The target is a transcription regulator of the AraC family, a group of bacterial proteins that recognize DNA through helix-turn-helix motifs. The site is a mostly helical surface that mixes exposed hydrophobic side chains with charged ones, many of them basic.

Target sequence: MLQENHLSLVCALSKWVETHLGRVIHLEELAAYSGYSLWHMQKIFKEVTGISLGKYIRERRLAGAVYQLRSSDTSIFDIALDFGFGSQSHFTYMFRKRYGITPYDFRQNTAIDLNIVPPLYSIQQKLA

Starting design, a 91-residue minibinder: MTREELIDKLYEEFAEVLKDAILDWLIDNGVPPRTQRAVMKDYRDFVKSGDRSYEAFERFIEKEGRRVEGFPEDFFLEQYQKHLDFLDSLR

Predicted starting complex, target first:
């Protein structure tokens, strides 16, 4: 069951996530910002979007890395740290598991296009 | 719906969100998949036991705190107690 204030909440959370992809995200701080309890915020997010808030954040961090891999010469090590992955090895593992190709190979193969999860606020704007 | 049925429904919704939160933490902290599966099996067993007490959840959390370095025991315990208090307020 979707409510207008639930869609507004998800949009606001999506925008907040976009400005915090390179930082440690403490969900309690996000919940306090939202005005909802931690559990209620996450329940609403999953009901509206179909995925957990934690998974959405991870997908957006990976998508940001996809962009940086093609738009800059930033080292894979630095990209991993810039997007909140604890190490290059963890980043490479998660990237390959998600997209089927390593960050290095993706950077080298400019014809490859990956199916990223887009920012959810753009979807809500279209529906309004 | 009876009050007991509502409380059961709200607990089950909470348990599902808590499942997601535990799994997302394990993934984001690089816990090996074999260990992730073990933790989530223990969580499922806890939920299926029907014992929703704080003490039963505490036993689960303490077991996982011994298994996983840095596991956020205090955070999950605090959130669980808060939710039990909320459910009690509905009685």
């Amino acid at each position: 069951m979707l409510q207008e204030n639930h869609l507004s909440l998800v949009c606001a959370l999506s925008k907040w996530v976009e400005t915090h992809l390179g930082r440690v995200i403490h969900l309690e701080e996000l919940a306090a910002y939202s005005g909802y309890s931690l559990w209620h915020m996450q329940k609403i997010f999953k009901e509206v979007t179909g995925i957990s808030l934690g998974k959405y954040i991870r997908e957006r961090r990976l998508a940001g890395a996809v962009y940086q891999l093609r738009s800059s010469d930033t080292s894979i090590f630095d990209i991993a740290l810039d997007f909140g992955f604890g190490s290059q090895s963890h980043f490479t593992y998660m990237f390959r598991k998600r997209y089927g190709i390593t960050p290095y190979d993706f950077r080298q193969n400019t014809a490859i296009d990956l199916n990223i999860v887009p920012p959810l606020y753009s979807i809500q704007q279209k529906l309004a | 719906m009876t009050r007991e049925e509502l409380i059961d429904k709200l607990y089950e919704e909470f348990a599902e969100v808590l499942k997601d939160a535990i799994l997302d933490w394990l993934i984001d902290n690089g816990v090996p998949p074999r260990t992730q599966r073990a933790v989530m099996k223990d969580y499922r067993d806890f939920v299926k036991s029907g014992d929703r007490s704080y003490e039963a959840f505490e036993r689960f959390i303490e077991k996982e705190g011994r298994r996983v370095e840095g596991f956020p025991e205090d955070f999950f315990l605090e959130q669980y107690q808060k939710h039990l208090d909320f459910l009690d307020s509905l009685r």

Binder helix 1 supplies most of the starting interface. Its Phe14, Val17, Leu18 and Ala21 gather around target Trp39, while its Asp20 pairs with target Lys46 and its Asp24 and Asp28 with target Arg58. From binder helix 4, Phe75 and Gln79 rest against target Leu38.

All structures and changes in binding described here are computed, and none is measured. Each mutant is built on and compared with the reference, meaning the best design so far, which at first is the starting design.

## Mutant 1: P33K

Pro33, in binder helix 2, only grazes target Tyr93. P33K is evaluated for its effect on binding, and the predicted call is unfavorable. The mutant cannot be placed on the target with confidence. So light a contact hardly explains the loss, though the rigid proline may help shape this part of the binder.

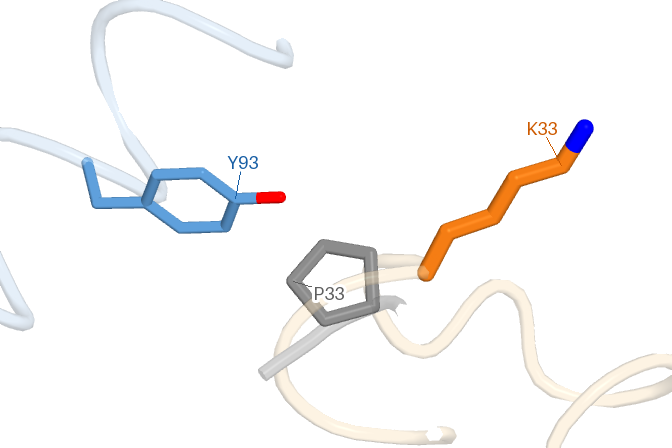
P33K beside target Tyr93, with the old side chain in gray, the new one in orange and the target in blue. Only one of the repeated predictions is pictured each time, with dashes for its possible hydrogen bonds; some don't hold up in repeat predictions, and the text doesn't count them.

## Mutant 2: I27Q+D28L

In binder helix 1, Ile27 lies against target Arg58 and Met94, and Asp28 forms a salt bridge with that same arginine. The variant's engagement with the target is predicted to fade sharply, and no reliable pose emerges. The swaps remove a hydrophobic side chain and a negative charge together, so either or both could be responsible.

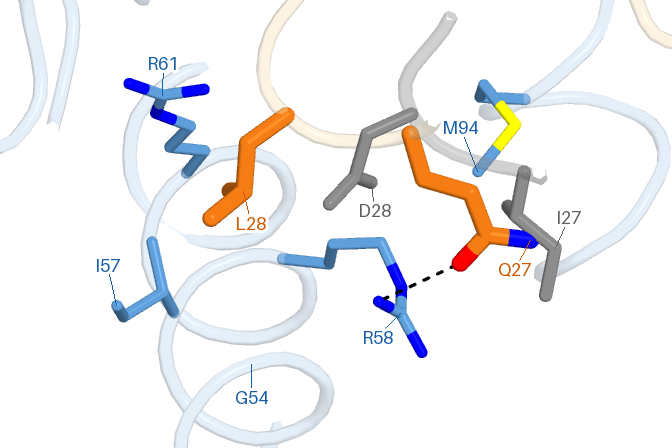
I27Q+D28L with target Gly54, Ile57, Arg58, Arg61 and Met94.

## Mutant 3: E13Y

Glu13, in binder helix 1, makes glancing contact with target Lys43. The predicted outcome of E13Y is a strongly destabilized complex. The binding arrangement becomes uncertain. Glutamate may offer a useful attraction to the lysine even with little direct contact, which a bulky, neutral tyrosine would give up.

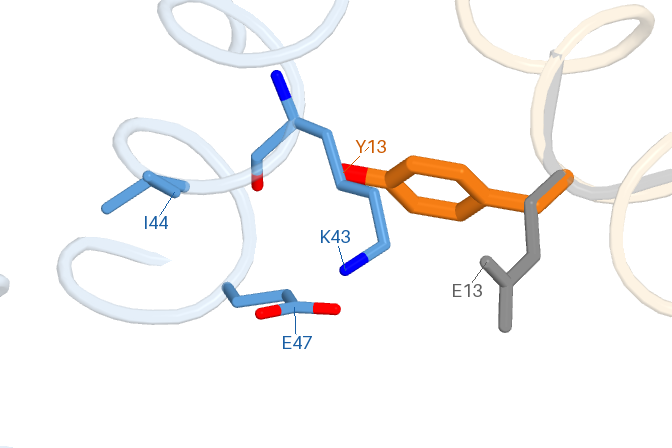
E13Y laid onto the reference pose, near target Lys43, Ile44 and Glu47.

## Mutant 4: E13R

This swap reverses the charge of binder Glu13, at the edge of target Lys43. For binding to the target, the computed call on E13R is strongly unfavorable. There is no dependable pose to inspect. Tyrosine and arginine both remove an acid and add bulk, which suggests that a modest, negative side chain suits the spot beside this lysine.

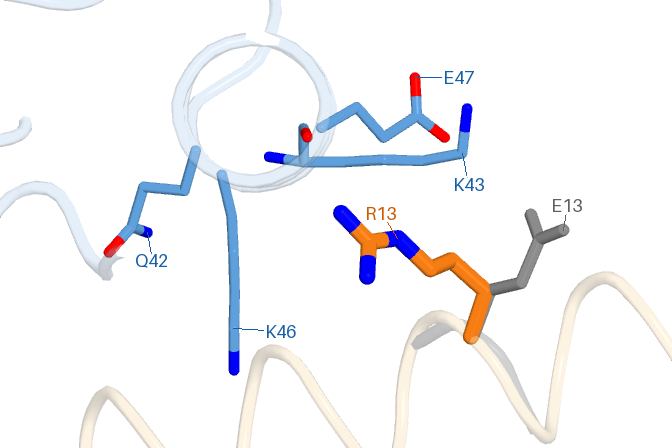
E13R laid onto the reference pose, near target Gln42, Lys43, Lys46 and Glu47.

## Mutant 5: Q79I

Gln79, in binder helix 4, touches target Leu38 and Trp39 and hydrogen-bonds to the latter. The Q79I variant's engagement is expected to fall steeply. Its position on the target is unresolved. Isoleucine keeps a hydrophobic surface but has no amide, so the loss of a polar contact, or of glutamine's flexible reach, is a plausible cause.

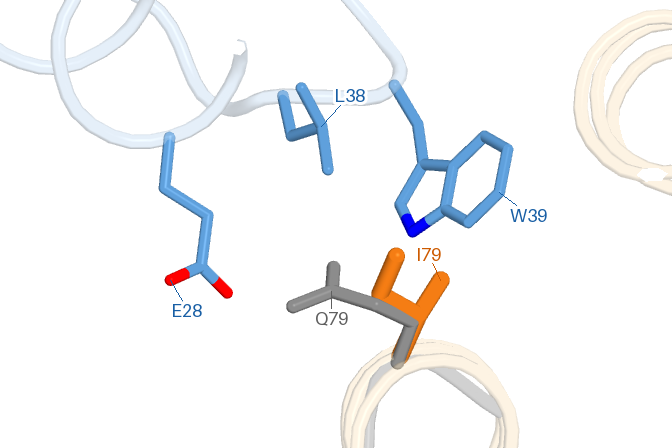
Q79I laid onto the reference pose, with target Glu28, Leu38 and Trp39.

## Mutant 6: D20T

Asp20, in binder helix 1, sits against target Lys46 and Ser52 and forms a salt bridge with the lysine. D20T is predicted to destabilize the complex greatly, leaving no trustworthy pose. Threonine cannot replace the charge pairing, and its branched side chain is also a mediocre fit for a helix. Either could contribute.

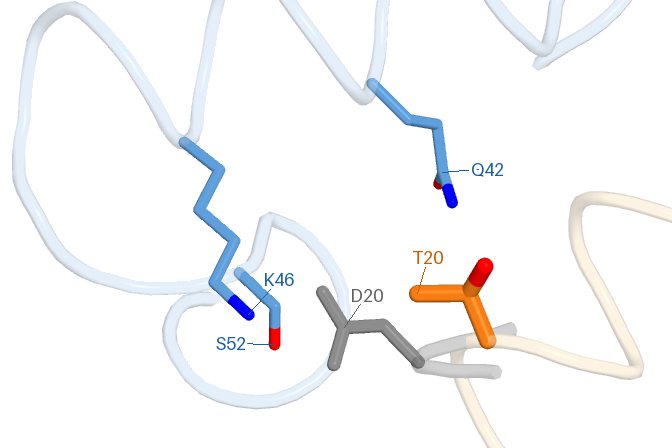
D20T with target Gln42, Lys46 and Ser52.

## Mutant 7: F14L

Phe14, in binder helix 1, leans on target Trp39. The predicted effect of F14L on binding is neutral, and the swap is not kept. Leucine meets the same tryptophan, while binder Glu13 comes near the like-charged target Glu47. Hydrophobic contact seems sufficient at position 14, with no need for an aromatic ring.

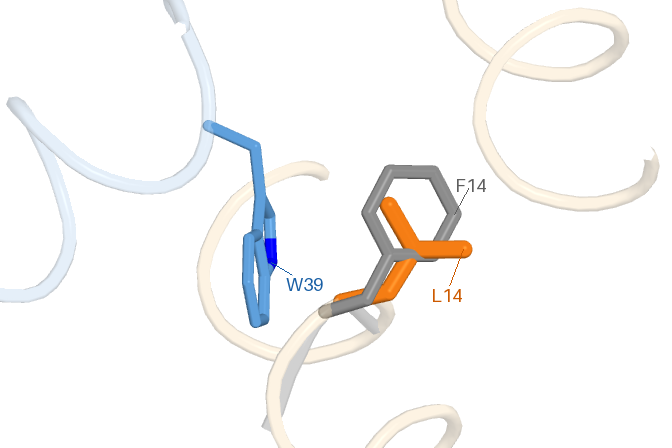
F14L beside target Trp39.

## Mutant 8: D20V+F75Y

These swaps replace binder Asp20, which contacts target Lys46 and Ser52, and binder Phe75, which contacts target Leu38. Modelled engagement with the target drops heavily, and the mutant has no well-defined placement. Losing the salt bridge to the lysine would fit the result for D20T, but this pair alone cannot apportion the effect.

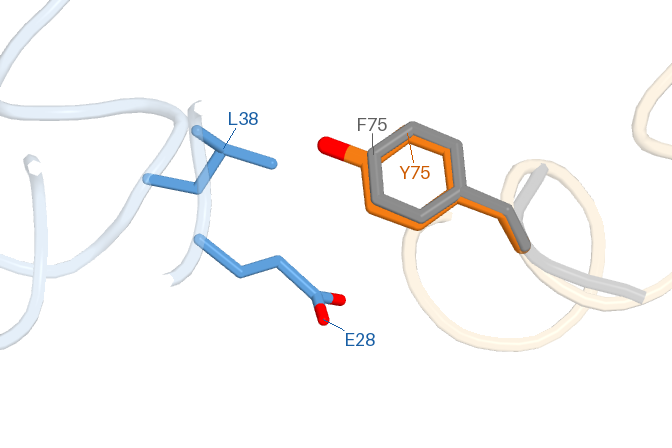
The F75Y swap laid onto the reference pose, with target Glu28 and Leu38.

## Mutant 9: E78R

Glu78, in binder helix 4, has no lasting contact with the target. The computed outcome of E78R is a more stable complex, and this mutant becomes the reference. The new arginine just reaches target Glu28. With so little direct contact, the gain is probably electrostatic, since a positive side chain replaces a negative one near a target acid.

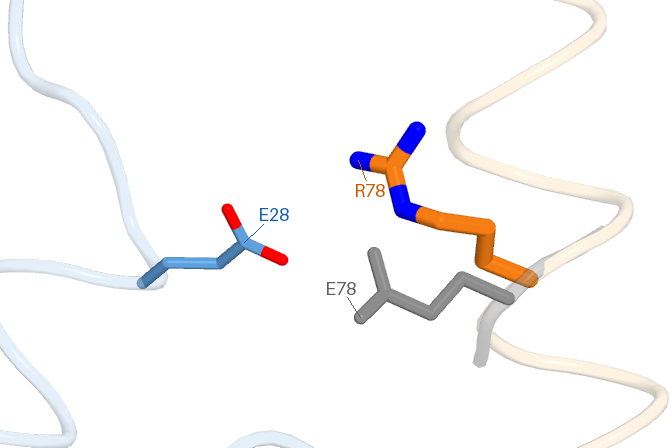
E78R beside target Glu28.

## Mutant 10: F14R

With E78R in place, arginine replaces binder Phe14, a packing partner of target Trp39. The predicted call on binding is strongly unfavorable. No convincing pose is found. Given that leucine is tolerated here, the likely problem is putting a charged group where the tryptophan favors a nonpolar neighbor.

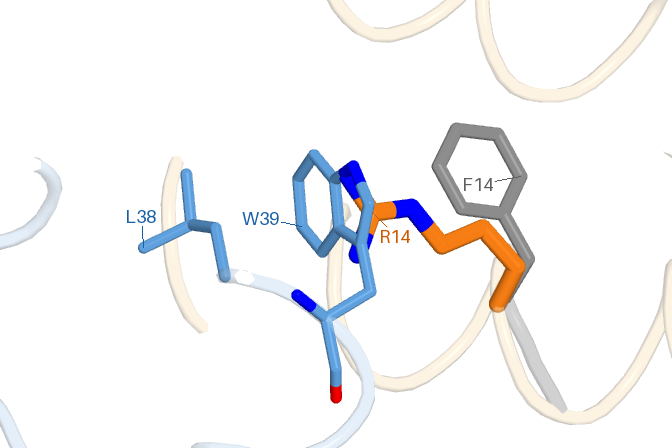
F14R laid onto the reference pose, with target Leu38 and Trp39.

## Mutant 11: A21M

In the current reference, Ala21 of binder helix 1 only brushes target Trp39. The A21M variant's engagement is predicted to intensify greatly, and the swap joins E78R in the reference. The methionine settles against target Gln42. Its long, flexible side chain probably fills space that alanine leaves open between the two proteins.

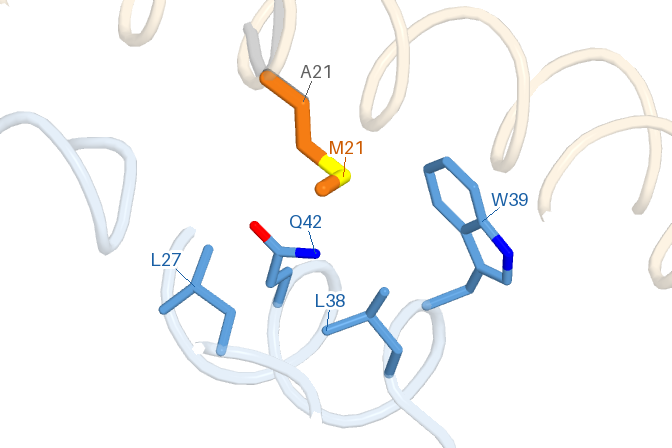
A21M with target Leu27, Leu38, Trp39 and Gln42.

## Mutant 12: V17M+F75M

Binder Val17 nestles among target Trp39, Gln42 and Lys43, and binder Phe75 now rests on target Glu28 and Leu38. Together the swaps are predicted to destabilize the complex severely. Binder Met17 keeps the valine's partners, but Met75 loses target Leu38 and only skims Glu28. Binder Met21 picks up contact with that leucine. Thinner packing at 75 or crowding at 17 could explain the result, and the two are not separated here.

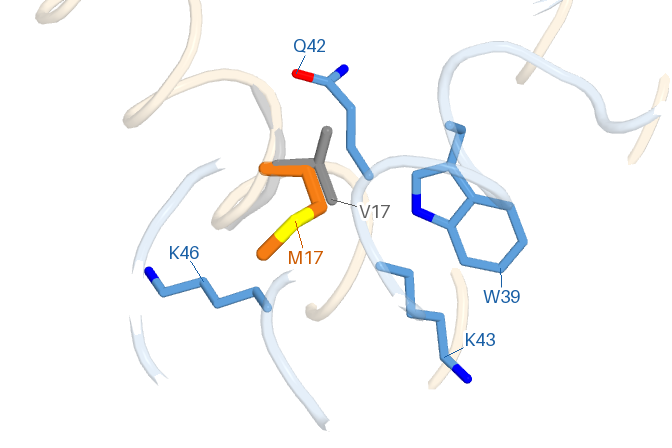
The V17M swap with target Trp39, Gln42, Lys43 and Lys46.

## Mutant 13: A15L

Ala15 lies in binder helix 1 without any persistent target contact. A15L is assessed for binding, and the computed call is neutral, so the reference stands. Leucine also stays clear of the target, although binder Leu10 gains a contact with target Trp39. Extra hydrophobic bulk apparently adds little where it does not reach the interface.

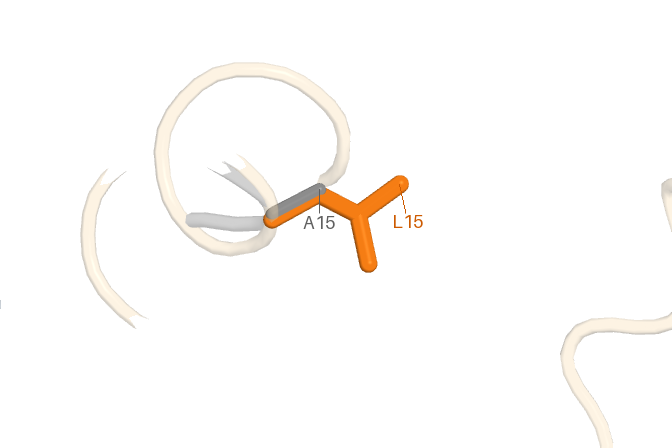
A15L, with no target residue close enough to be drawn.

## Mutant 14: F75L

Here binder Phe75, which lies against target Glu28 and Leu38, is changed alone. The F75L variant's engagement is expected to fade. The new side chain retains target Glu28 but not Leu38. Elsewhere, binder Met21 reaches target Leu38, and binder Ile27 gains a backbone hydrogen bond with target His90. These additions seem not to make up for the broad surface of the ring.

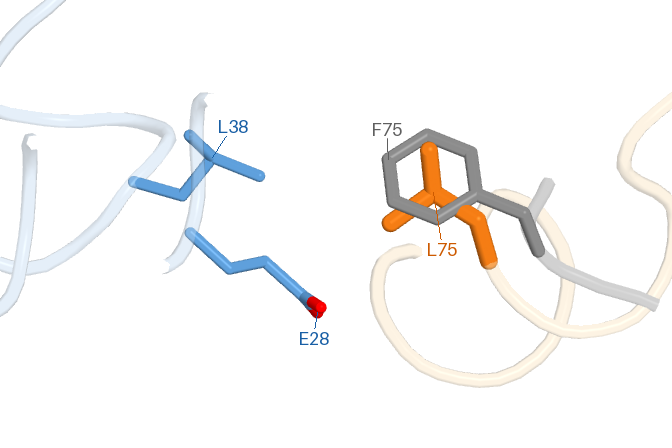
F75L with target Glu28 and Leu38.

## Mutant 15: F75Y

This swap adds a hydroxyl to binder Phe75, next to target Glu28 and Leu38. F75Y leaves the predicted stability of the complex about unchanged and is not carried forward.

Tyrosine touches and hydrogen-bonds to target Glu28 but no longer meets Leu38. Binder Arg78 and Gln79 lose the salt bridge and hydrogen bond that they make to that glutamate in the current reference. Binder Gln79 also leaves target Leu38, and binder Lys19 approaches the like-charged target Lys46. The hydroxyl appears to trade one set of polar contacts for another.

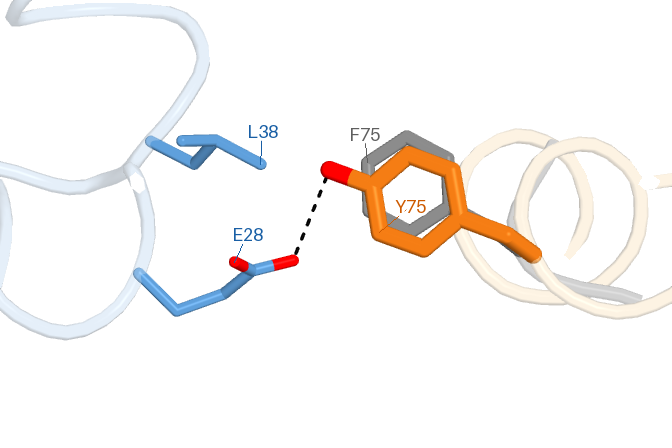
F75Y with target Glu28 and Leu38.

## Mutant 16: V17Y

Binder Val17, in contact with target Trp39, Gln42 and Lys43, becomes tyrosine. The predicted call for binding is strongly unfavorable. The ring keeps target Trp39 and Gln42 but exchanges Lys43 for Leu38. Both mutants that enlarge residue 17 fare badly, which suggests a space sized for a compact side chain, although the methionine case includes a second swap.

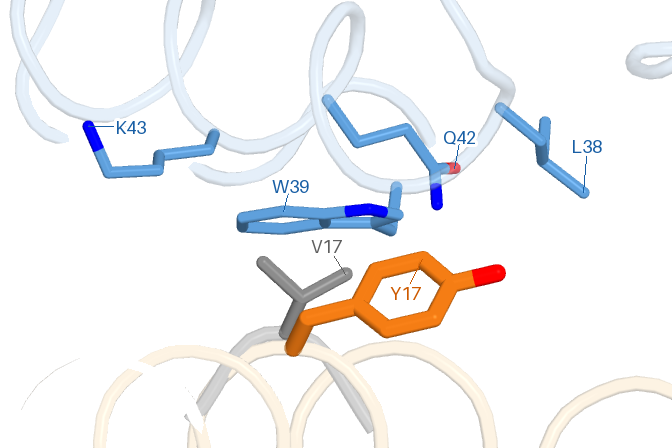
V17Y with target Leu38, Trp39, Gln42 and Lys43.

## Mutant 17: H83W

His83, in binder helix 4, has marginal contact with target Trp39. The H83W variant's modelled engagement remains steady, and the reference keeps histidine. The larger ring does rest on target Trp39, but binder Val17 loses its own contact with that residue. The gain and the loss may simply cancel.

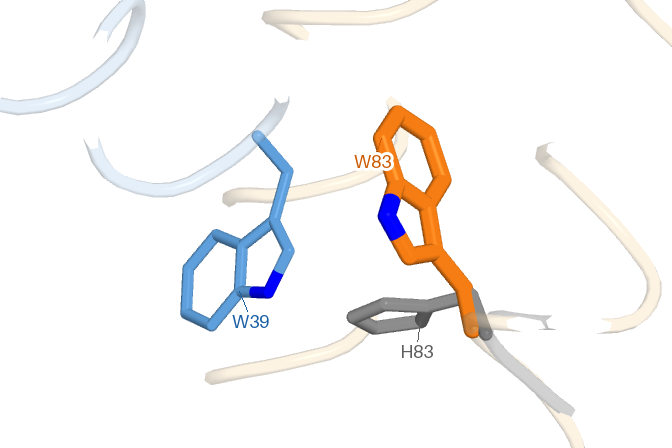
H83W beside target Trp39.

## Mutant 18: F75R

Arginine replaces binder Phe75, the ring adjoining target Glu28 and Leu38. The predicted outcome is a much less stable complex. Despite the nearby acid, the new arginine finds no lasting partner, and binder Arg78 loses its salt bridge to target Glu28. Binder Glu13 also ceases to sit near target Glu47, evidently without offsetting the damage. A second positive charge here may disturb the existing ion pair while giving up the ring's packing.

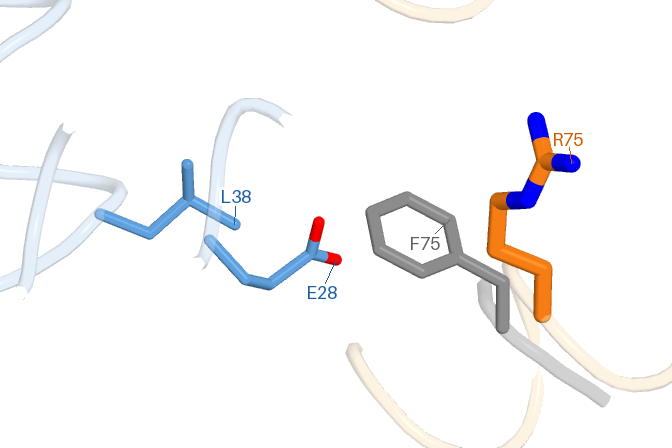
F75R with target Glu28 and Leu38.

## Mutant 19: L18S+D28W

Both swaps fall in binder helix 1, where Leu18 no longer has a consistent target contact in the reference. Binder Asp28 has a salt bridge to target Arg58 and a backbone hydrogen bond with His90. L18S+D28W is evaluated for binding, and the predicted call is favorable, making it the reference.

Binder Trp28 spreads across target Arg58, Arg61, Gly84, Phe85 and Met94 and preserves the backbone hydrogen bond. Binder Ser18 stays out of contact, and Ile27 gives up target Met94. The broad indole surface plausibly outweighs the lost salt bridge, but neither swap is tested alone, so the gain belongs to the pair.

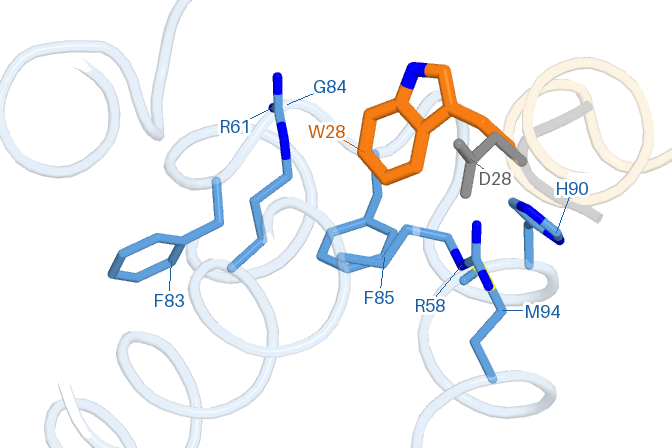
The D28W swap with target Arg58, Arg61, Phe83, Gly84, Phe85, His90 and Met94.

## The resulting design

The best design overall is L18S+A21M+D28W+E78R. Its predicted binding is far better than that of the starting design, and its interface is modelled with confidence.

Final sequence: MTREELIDKLYEEFAEVSKDMILDWLIWNGVPPRTQRAVMKDYRDFVKSGDRSYEAFERFIEKEGRRVEGFPEDFFLRQYQKHLDFLDSLR

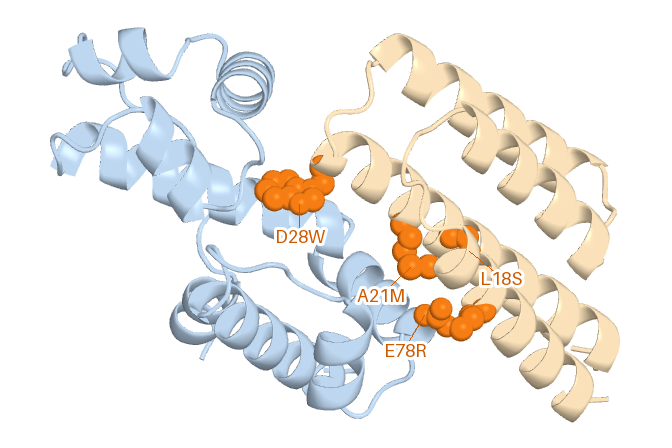
The whole final complex, with the target in pale blue, the binder in pale orange and the side chains that differ from the start as orange spheres.

## What the target wants from a binder

The predictions favor an interface carried mainly by binder helix 1. Around target Trp39 and Gln42, they prefer a hydrophobic residue at binder position 14 (phenylalanine or leucine), compact valine at 17 and the longer methionine at 21. Acids at binder positions 13 and 20 suit target Lys43 and Lys46. Binder Asp24 links target Ser52 and Arg58, though it is never varied. Tryptophan at binder position 28, tested together with serine at 18, covers the patch around target Phe85 and Met94, while binder Ile27 rests on target Arg58.

On binder helix 4, the predictions favor an aromatic ring at 75, arginine at 78 and glutamine at 79, which together engage target Glu28 and Leu38. Added bulk at binder positions 15 and 83 brings no expected benefit. The swaps to avoid are those that remove the acids at 13 or 20, put arginine at 14 or 75, enlarge 17, take the ring from 75, or exchange binder Gln79 for isoleucine or Pro33 for lysine.